# A nanobody against a DWNN domain-containing protein

Our target was a DWNN domain-containing protein from Percomorphaceae.

Target sequence: MAHIHYKFASKRSPDTVIFDGPHITLQELKRLIMEREKLRSGDCDLQITNSQTKEEFTDGEGLIAKGSSVIVRRIPVVGARSSSNSKIRNMYVFSRSSHM

Starting nanobody, numbered sequentially along the chain: QVQLVESGGGLVQAGGTLKLSCAASGSISSLYVVAWYRQAPGKQRELVASISRLGFTRYADSVKGRFTISKDNAENTLYLRMNSLKPEDTAVYYCKAVGSVNDEPVDYWGQGTQVTVSS

All the structures and binding outcomes you will meet here were computed, and none was measured.

## 1. V98L

Let's begin in the binder's CDR3 with V98L, which was predicted to diminish binding sharply. Valine had rested against L63, on a strand of the target, and with leucine the nanobody had no convincing placement. Both side chains are hydrophobic, so the trouble may have been leucine's longer reach.

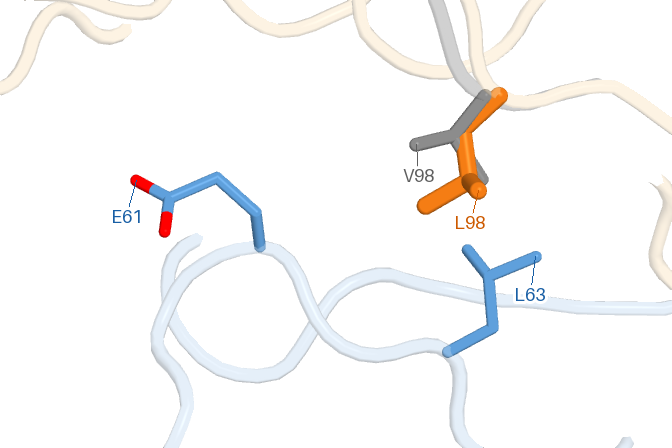
V98L near target E61 and L63, with the old side chain in gray, the new one in orange and target residues in blue. Here and below, any dashes link polar atoms that lie close in one sampled model; a bond that most other predictions lack is treated as absent in the text.

## 2. V98I and G99F

Next came V98I together with G99F, and the predicted effect was strongly negative. Binder V98 had leaned on target L63, while G99 only grazed it. After the change, no reliable pose emerged. Both substitutions added bulk near the same leucine, but we cannot say which was responsible.

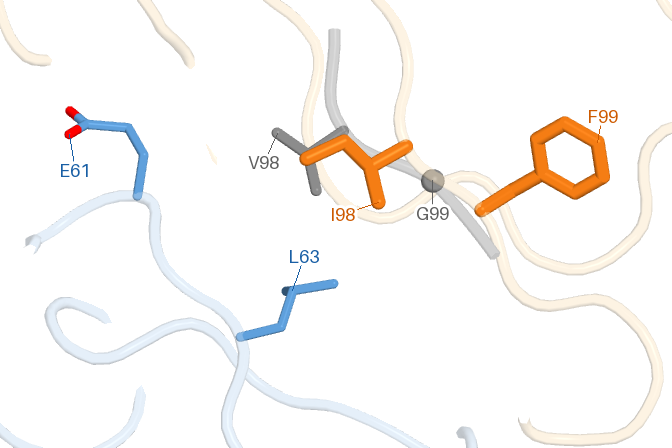
V98I and G99F with target E61 and L63.

## 3. P105Y

Further along CDR3, P105Y was predicted to be very harmful. The proline had nestled against target H23 and L63, whereas the tyrosine variant could not be docked with confidence. Proline is compact and restrains the backbone, and either property may have mattered here.

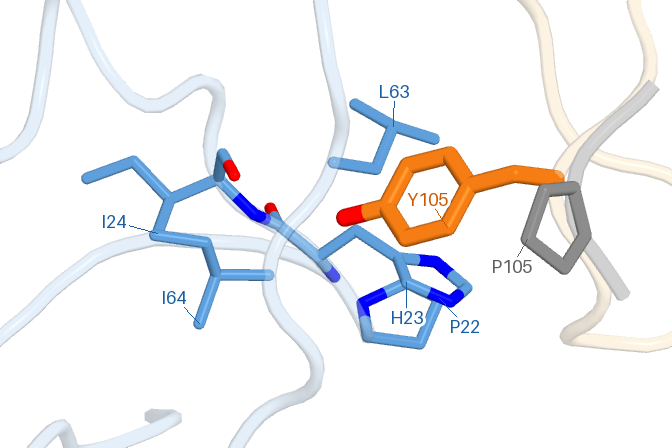
P105Y, laid onto the earlier design's pose, near target P22, H23, I24, L63 and I64.

## 4. E104K

One residue back, E104K was predicted to boost binding. The glutamate had no lasting contact with the target, and the lysine merely brushed target H23, which explains little. Perhaps reversing the charge suited a target surface carrying several acidic residues. E104K was carried forward, making this design the current lead.

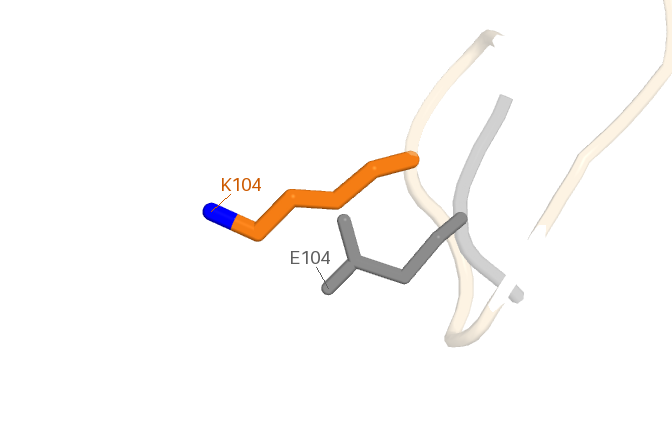
E104K, with no target residue close enough to be drawn.

## 5. L54R

Turning to CDR2, the predicted effect of L54R was negative. Leucine had lain against E28, on the target's helix, and hydrogen-bonded to it through its own backbone. Arginine made a salt bridge with E28 instead.

But look at the neighbors. Binder S52 lost its packing against E28, R53 its hydrogen bond to the backbone of target D20, and T57 its backbone hydrogen bond to target Q27. One charge pair apparently could not make up for a poorer fit.

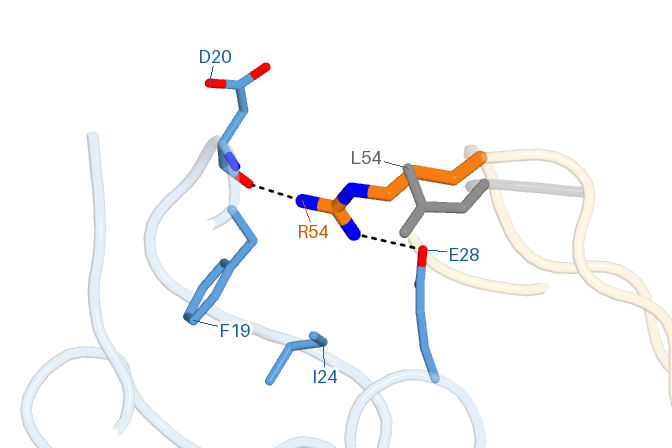
L54R among target F19, D20, I24 and E28.

## 6. Y32L and R58N

Y32L in CDR1, paired with R58N in CDR2, was predicted to diminish binding severely. The tyrosine had covered target P22, H23 and L63, while the arginine lay against target Q27 and formed a salt bridge with target E61. With both replaced, the pose became too uncertain to read, and this step could not divide the blame.

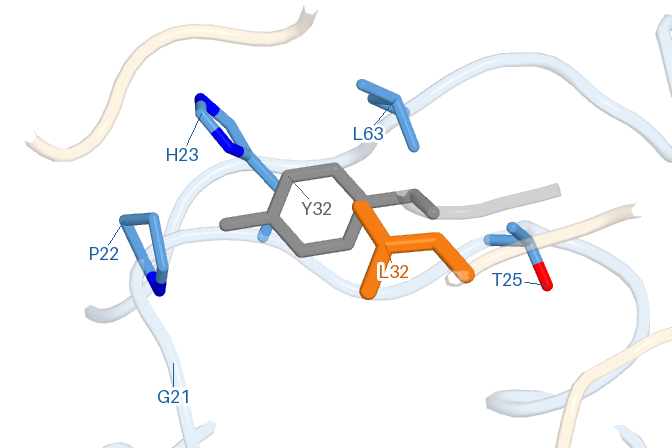
Y32L near target G21, P22, H23, T25 and L63.

## 7. R58K

For R58K, the predicted effect was strongly negative. Lysine kept the positive charge, yet the variant had no dependable pose. This suggests that arginine's length and broad guanidinium group were what let it lie along target Q27 while pairing with target E61.

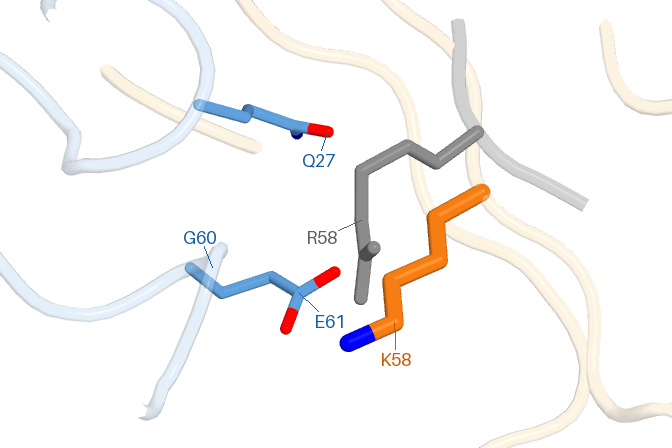
R58K beside target Q27, G60 and E61.

## 8. R58N

R58N by itself was predicted to be very harmful. Short, neutral asparagine could not reproduce the salt bridge to target E61, and again the nanobody found no credible placement. This substitution was therefore enough to account for step 6, leaving the effect of Y32L unknown.

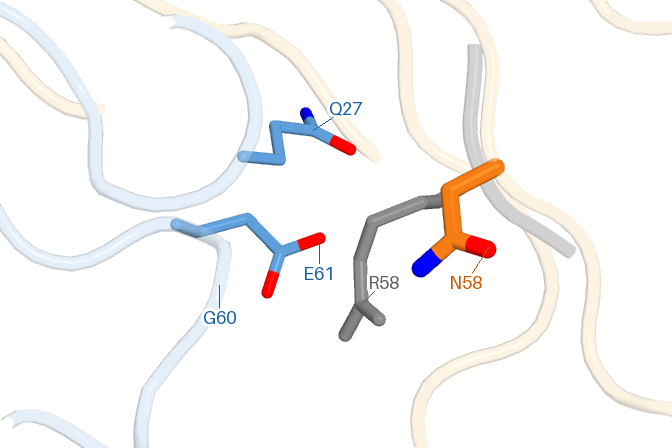
R58N with target Q27, G60 and E61.

## 9. S100A and D107R

Back in CDR3, S100A and D107R together were predicted to be helpful. Serine had skimmed target H23, and alanine lightly touched both H23 and L63. At binder position 107, an aspartate with no stable partner became an arginine forming salt bridges with D59 and E61, in an acidic target loop.

The nanobody also moved. Its Y32 gained a hydrogen bond to target H23, R53 a backbone hydrogen bond to target E28, and F56 packing against target L32. In exchange, binder V33 left target T25, and binder L47 and S50 lost their packing and hydrogen bond, respectively, with target E61.

The salt bridges are a tempting explanation, though this step did not separate the substitutions. Both joined E104K in the current lead.

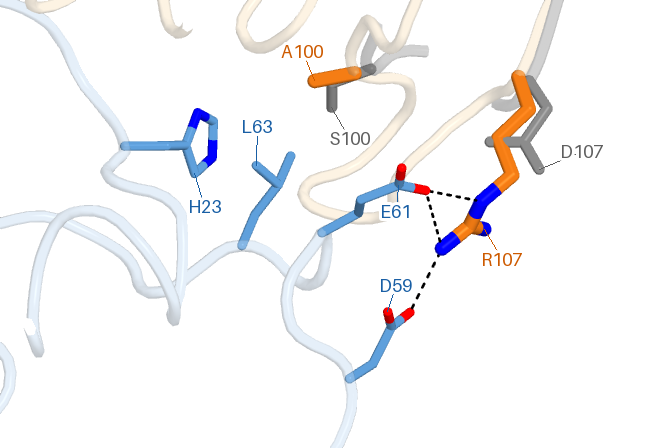
D107R and S100A, with the old binder laid onto the new pose, near target H23, D59, E61 and L63.

## 10. F56L

In CDR2, F56L was predicted to diminish binding. Phenylalanine had spread across E28, R31, L32 and E35 of the target helix. With leucine the pose shifted, and the side chain rested only on target Q27. A broad nonpolar ring seems to have suited this surface, where even charged residues offer hydrocarbon stems to lean on.

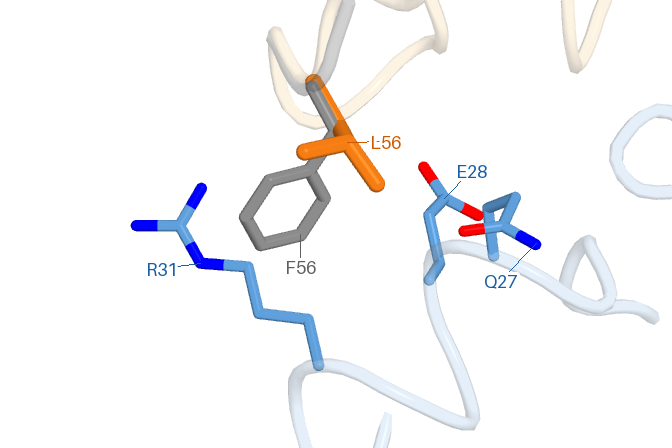
F56L, with the old binder laid onto the new pose, beside target Q27, E28 and R31.

## 11. L54Y and F56H

When L54Y was combined with F56H, the predicted effect was heavily negative. Tyrosine touched target D20 and E28 and hydrogen-bonded to the D20 backbone, but lacked leucine's backbone bond to E28. Histidine hydrogen-bonded to target E28 and R31, yet of phenylalanine's packing along the helix it kept only R31.

As the pose shifted, binder S52 stopped packing against target E28, and binder R53 lost its bonds to the backbone of target D20 and H23. The new polar contacts apparently did not repay these losses, though neither substitution can be singled out.

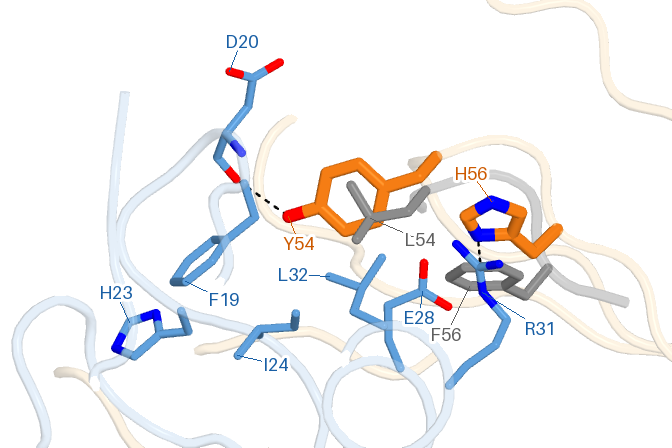
F56H and L54Y among target F19, D20, H23, I24, E28, R31 and L32.

## 12. R107N

R107N, in CDR3, was predicted to be harmful. Asparagine made no lasting contact where arginine had paired with target D59 and E61. The nanobody shifted, bringing its Y32, V33 and L47 against target P22, T25 and E61, respectively. However, binder K96 lost its salt bridge to target E61, and binder F56 slipped off target L32 and E35. Since A100 was still present, this supported a real role for the arginine in step 9.

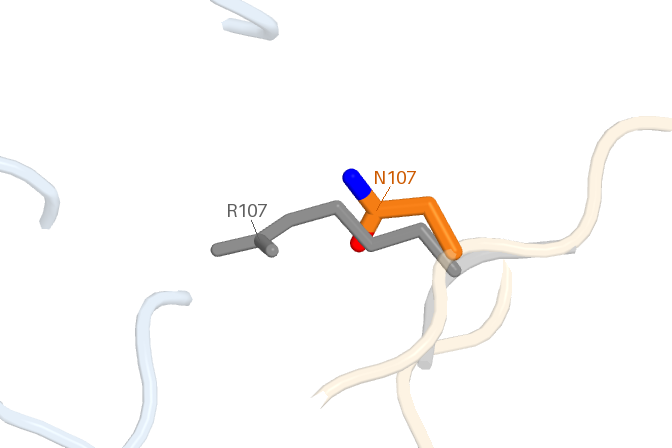
R107N, with the old binder laid onto the new pose and no target residue close enough to be drawn.

## 13. K96P

At the base of CDR3, K96P was predicted to diminish binding drastically. Lysine had formed a salt bridge with target E61, and the proline variant yielded no trustworthy pose. Proline removes both the charge and a backbone hydrogen-bond donor, so it may have disturbed the loop's foundation as well.

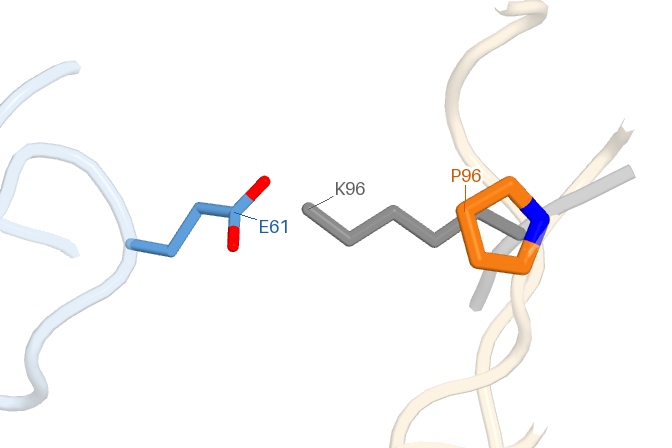
K96P, laid onto the earlier design's pose, with target E61.

## 14. L54N

The predicted effect of L54N was strongly negative. Leucine's packing and backbone hydrogen bond with target E28 vanished, and asparagine held on to nothing. The pose moved, and binder R53 lost its hydrogen bonds to target D20, H23 and E28. Notice that R53 had now suffered each time its neighbor was replaced, as though the leucine helped seat this part of CDR2.

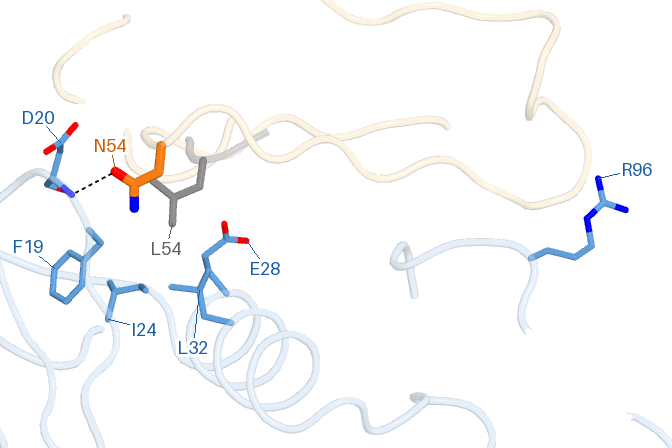
L54N near target F19, D20, I24, E28, L32 and R96.

## 15. D103L

In CDR3, D103L was predicted to be harmless, with no clear gain. Aspartate had packed against target H23 and hydrogen-bonded to it, whereas leucine only glanced off target H23 and L63. Binder Y32 swapped its hydrogen bond to H23 for one to the backbone of target E61, which may have compensated. The current lead kept its aspartate.

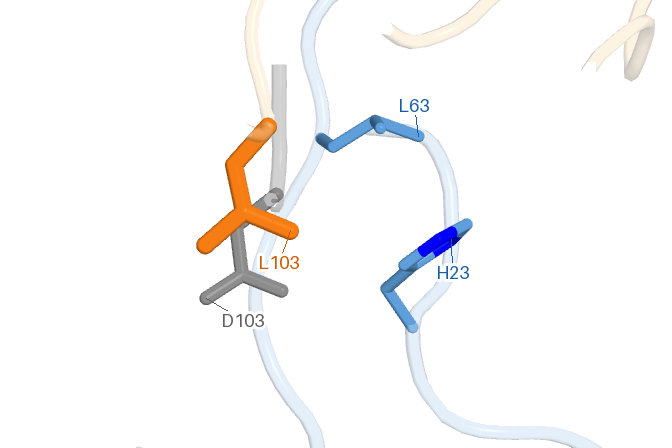
D103L beside target H23 and L63.

## 16. R107K

R107K was predicted to diminish binding. Despite its charge, lysine kept neither salt bridge with target D59 and E61. The pose shifted, and binder Y32, V33 and L47 picked up the same contacts as with asparagine. Meanwhile, binder K96 lost target E61, F56 lost target E35, and R53 lost its bond to the target H23 backbone. Holding both acids probably depended on arginine's longer, forked side chain.

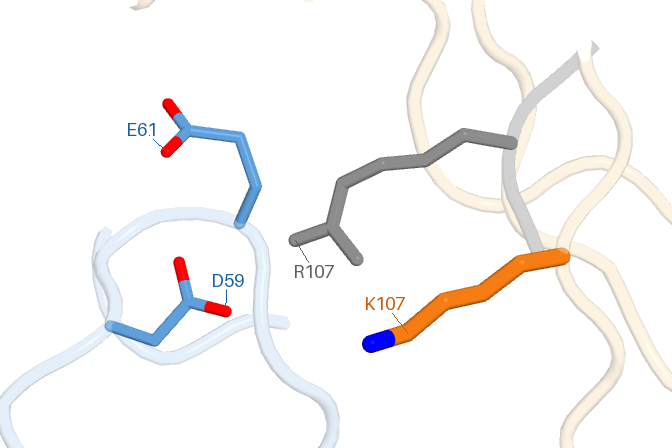
R107K near target D59 and E61.

## 17. G99V

For G99V, in CDR3, the predicted effect was positive. Glycine had just brushed target L63, and valine had no persistent target contact, so the contacts do not explain the gain. Valine may have steadied the loop by limiting backbone freedom. It joined the current lead, and showed that the position changed in step 2 could accept a side chain, at least in this later design.

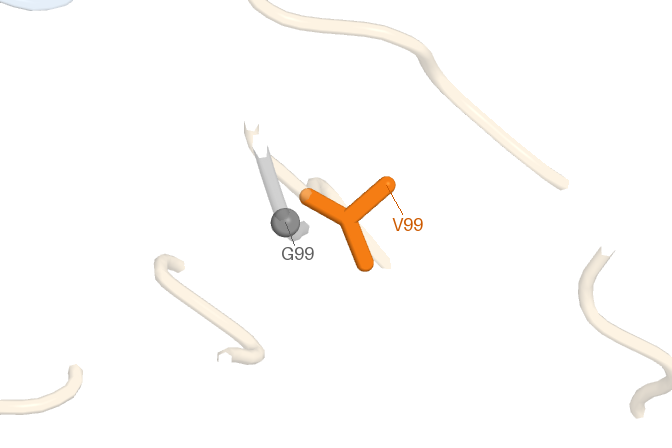
G99V, with no target residue near enough to be drawn.

## 18. P105E

P105E was predicted to be harmful. By now, this CDR3 proline sat in light contact with target D59, E61, G62 and L63. Glutamate packed against L63 and hydrogen-bonded to its backbone, but brought a negative charge close to D59.

In the shifted pose, binder V33 and Y37 gained contacts with target E61, and binder V98 moved from target E61 to L63. Binder Y32 lost target T25, and F56 lost target E35. Repulsion may have contributed, though the earlier tyrosine result suggests that giving up proline was itself costly.

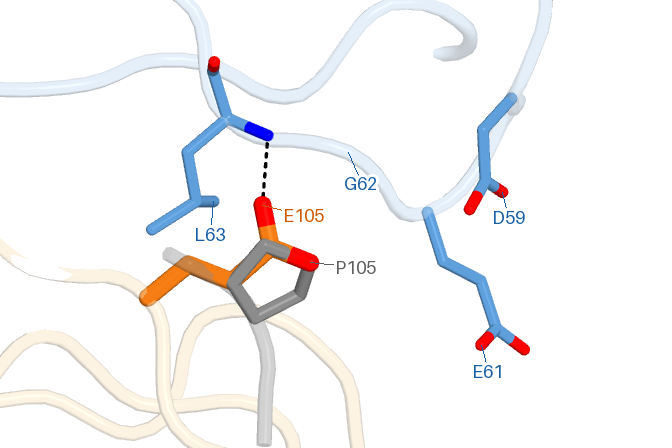
P105E with target D59, E61, G62 and L63.

## 19. L54F

In CDR2, L54F was predicted to diminish binding greatly. Leucine in the current lead fitted against target F19, I24 and E28. Phenylalanine touched the same residues but lacked the backbone hydrogen bond to E28. That alone hardly explains so large a drop. Taken with the other replacements here, it suggests that leucine's particular shape mattered.

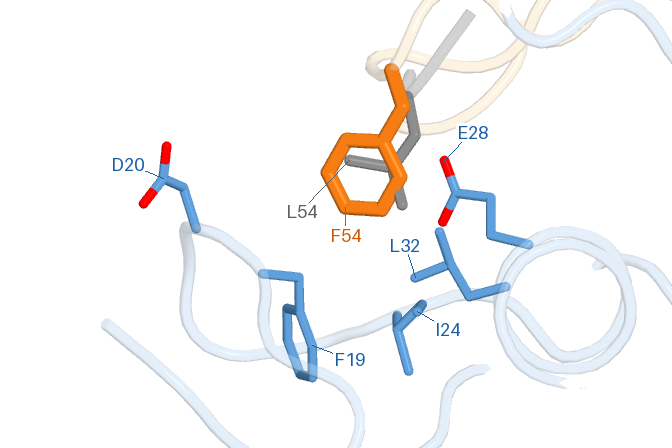
L54F among target F19, D20, I24, E28 and L32.

## What this target wants from a binder

The best design overall came from step 17. It carried G99V, S100A, E104K and D107R, had a confidently modelled interface, and was predicted to bind far better than the starting nanobody.

Final sequence: QVQLVESGGGLVQAGGTLKLSCAASGSISSLYVVAWYRQAPGKQRELVASISRLGFTRYADSVKGRFTISKDNAENTLYLRMNSLKPEDTAVYYCKAVVAVNDKPVRYWGQGTQVTVSS

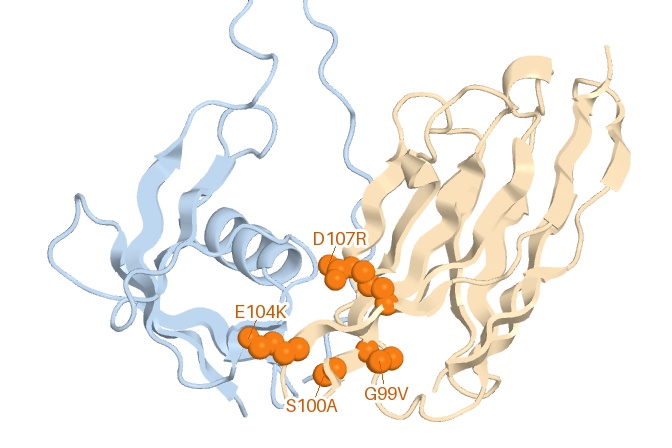
The final complex, with the target in pale blue, the binder in pale orange and the side chains that differ from the start as orange spheres.

So what did the predictions favor? At the target's acidic loop, they favored positive charge of the right shape, with binder R107 spanning target D59 and E61, and binder K96 also pairing with E61. At the target's helix, they favored a leucine at binder position 54 and a phenylalanine at 56, with the small, polar S52 and the backbone of R53 hydrogen-bonding to target E28.

Binder Y32 covered target H23, T25 and L63, though it was never changed alone. Also untested were the contacts of binder T57 and Y59 with target V93, and of binder D61 with target N90. Within CDR3, the predictions preferred compact valines at 98 and 99, lysine at 104 and proline at 105, while 103 tolerated either aspartate or leucine.

They argued against extra bulk at binder position 98, an acid near target D59, and trading CDR2's nonpolar fit for polar contacts. Above all, they warned against assuming that similar residues are interchangeable. Lysine could not stand in for arginine at binder position 107, nor at 58 in the earlier pose, and phenylalanine could not stand in for leucine at 54.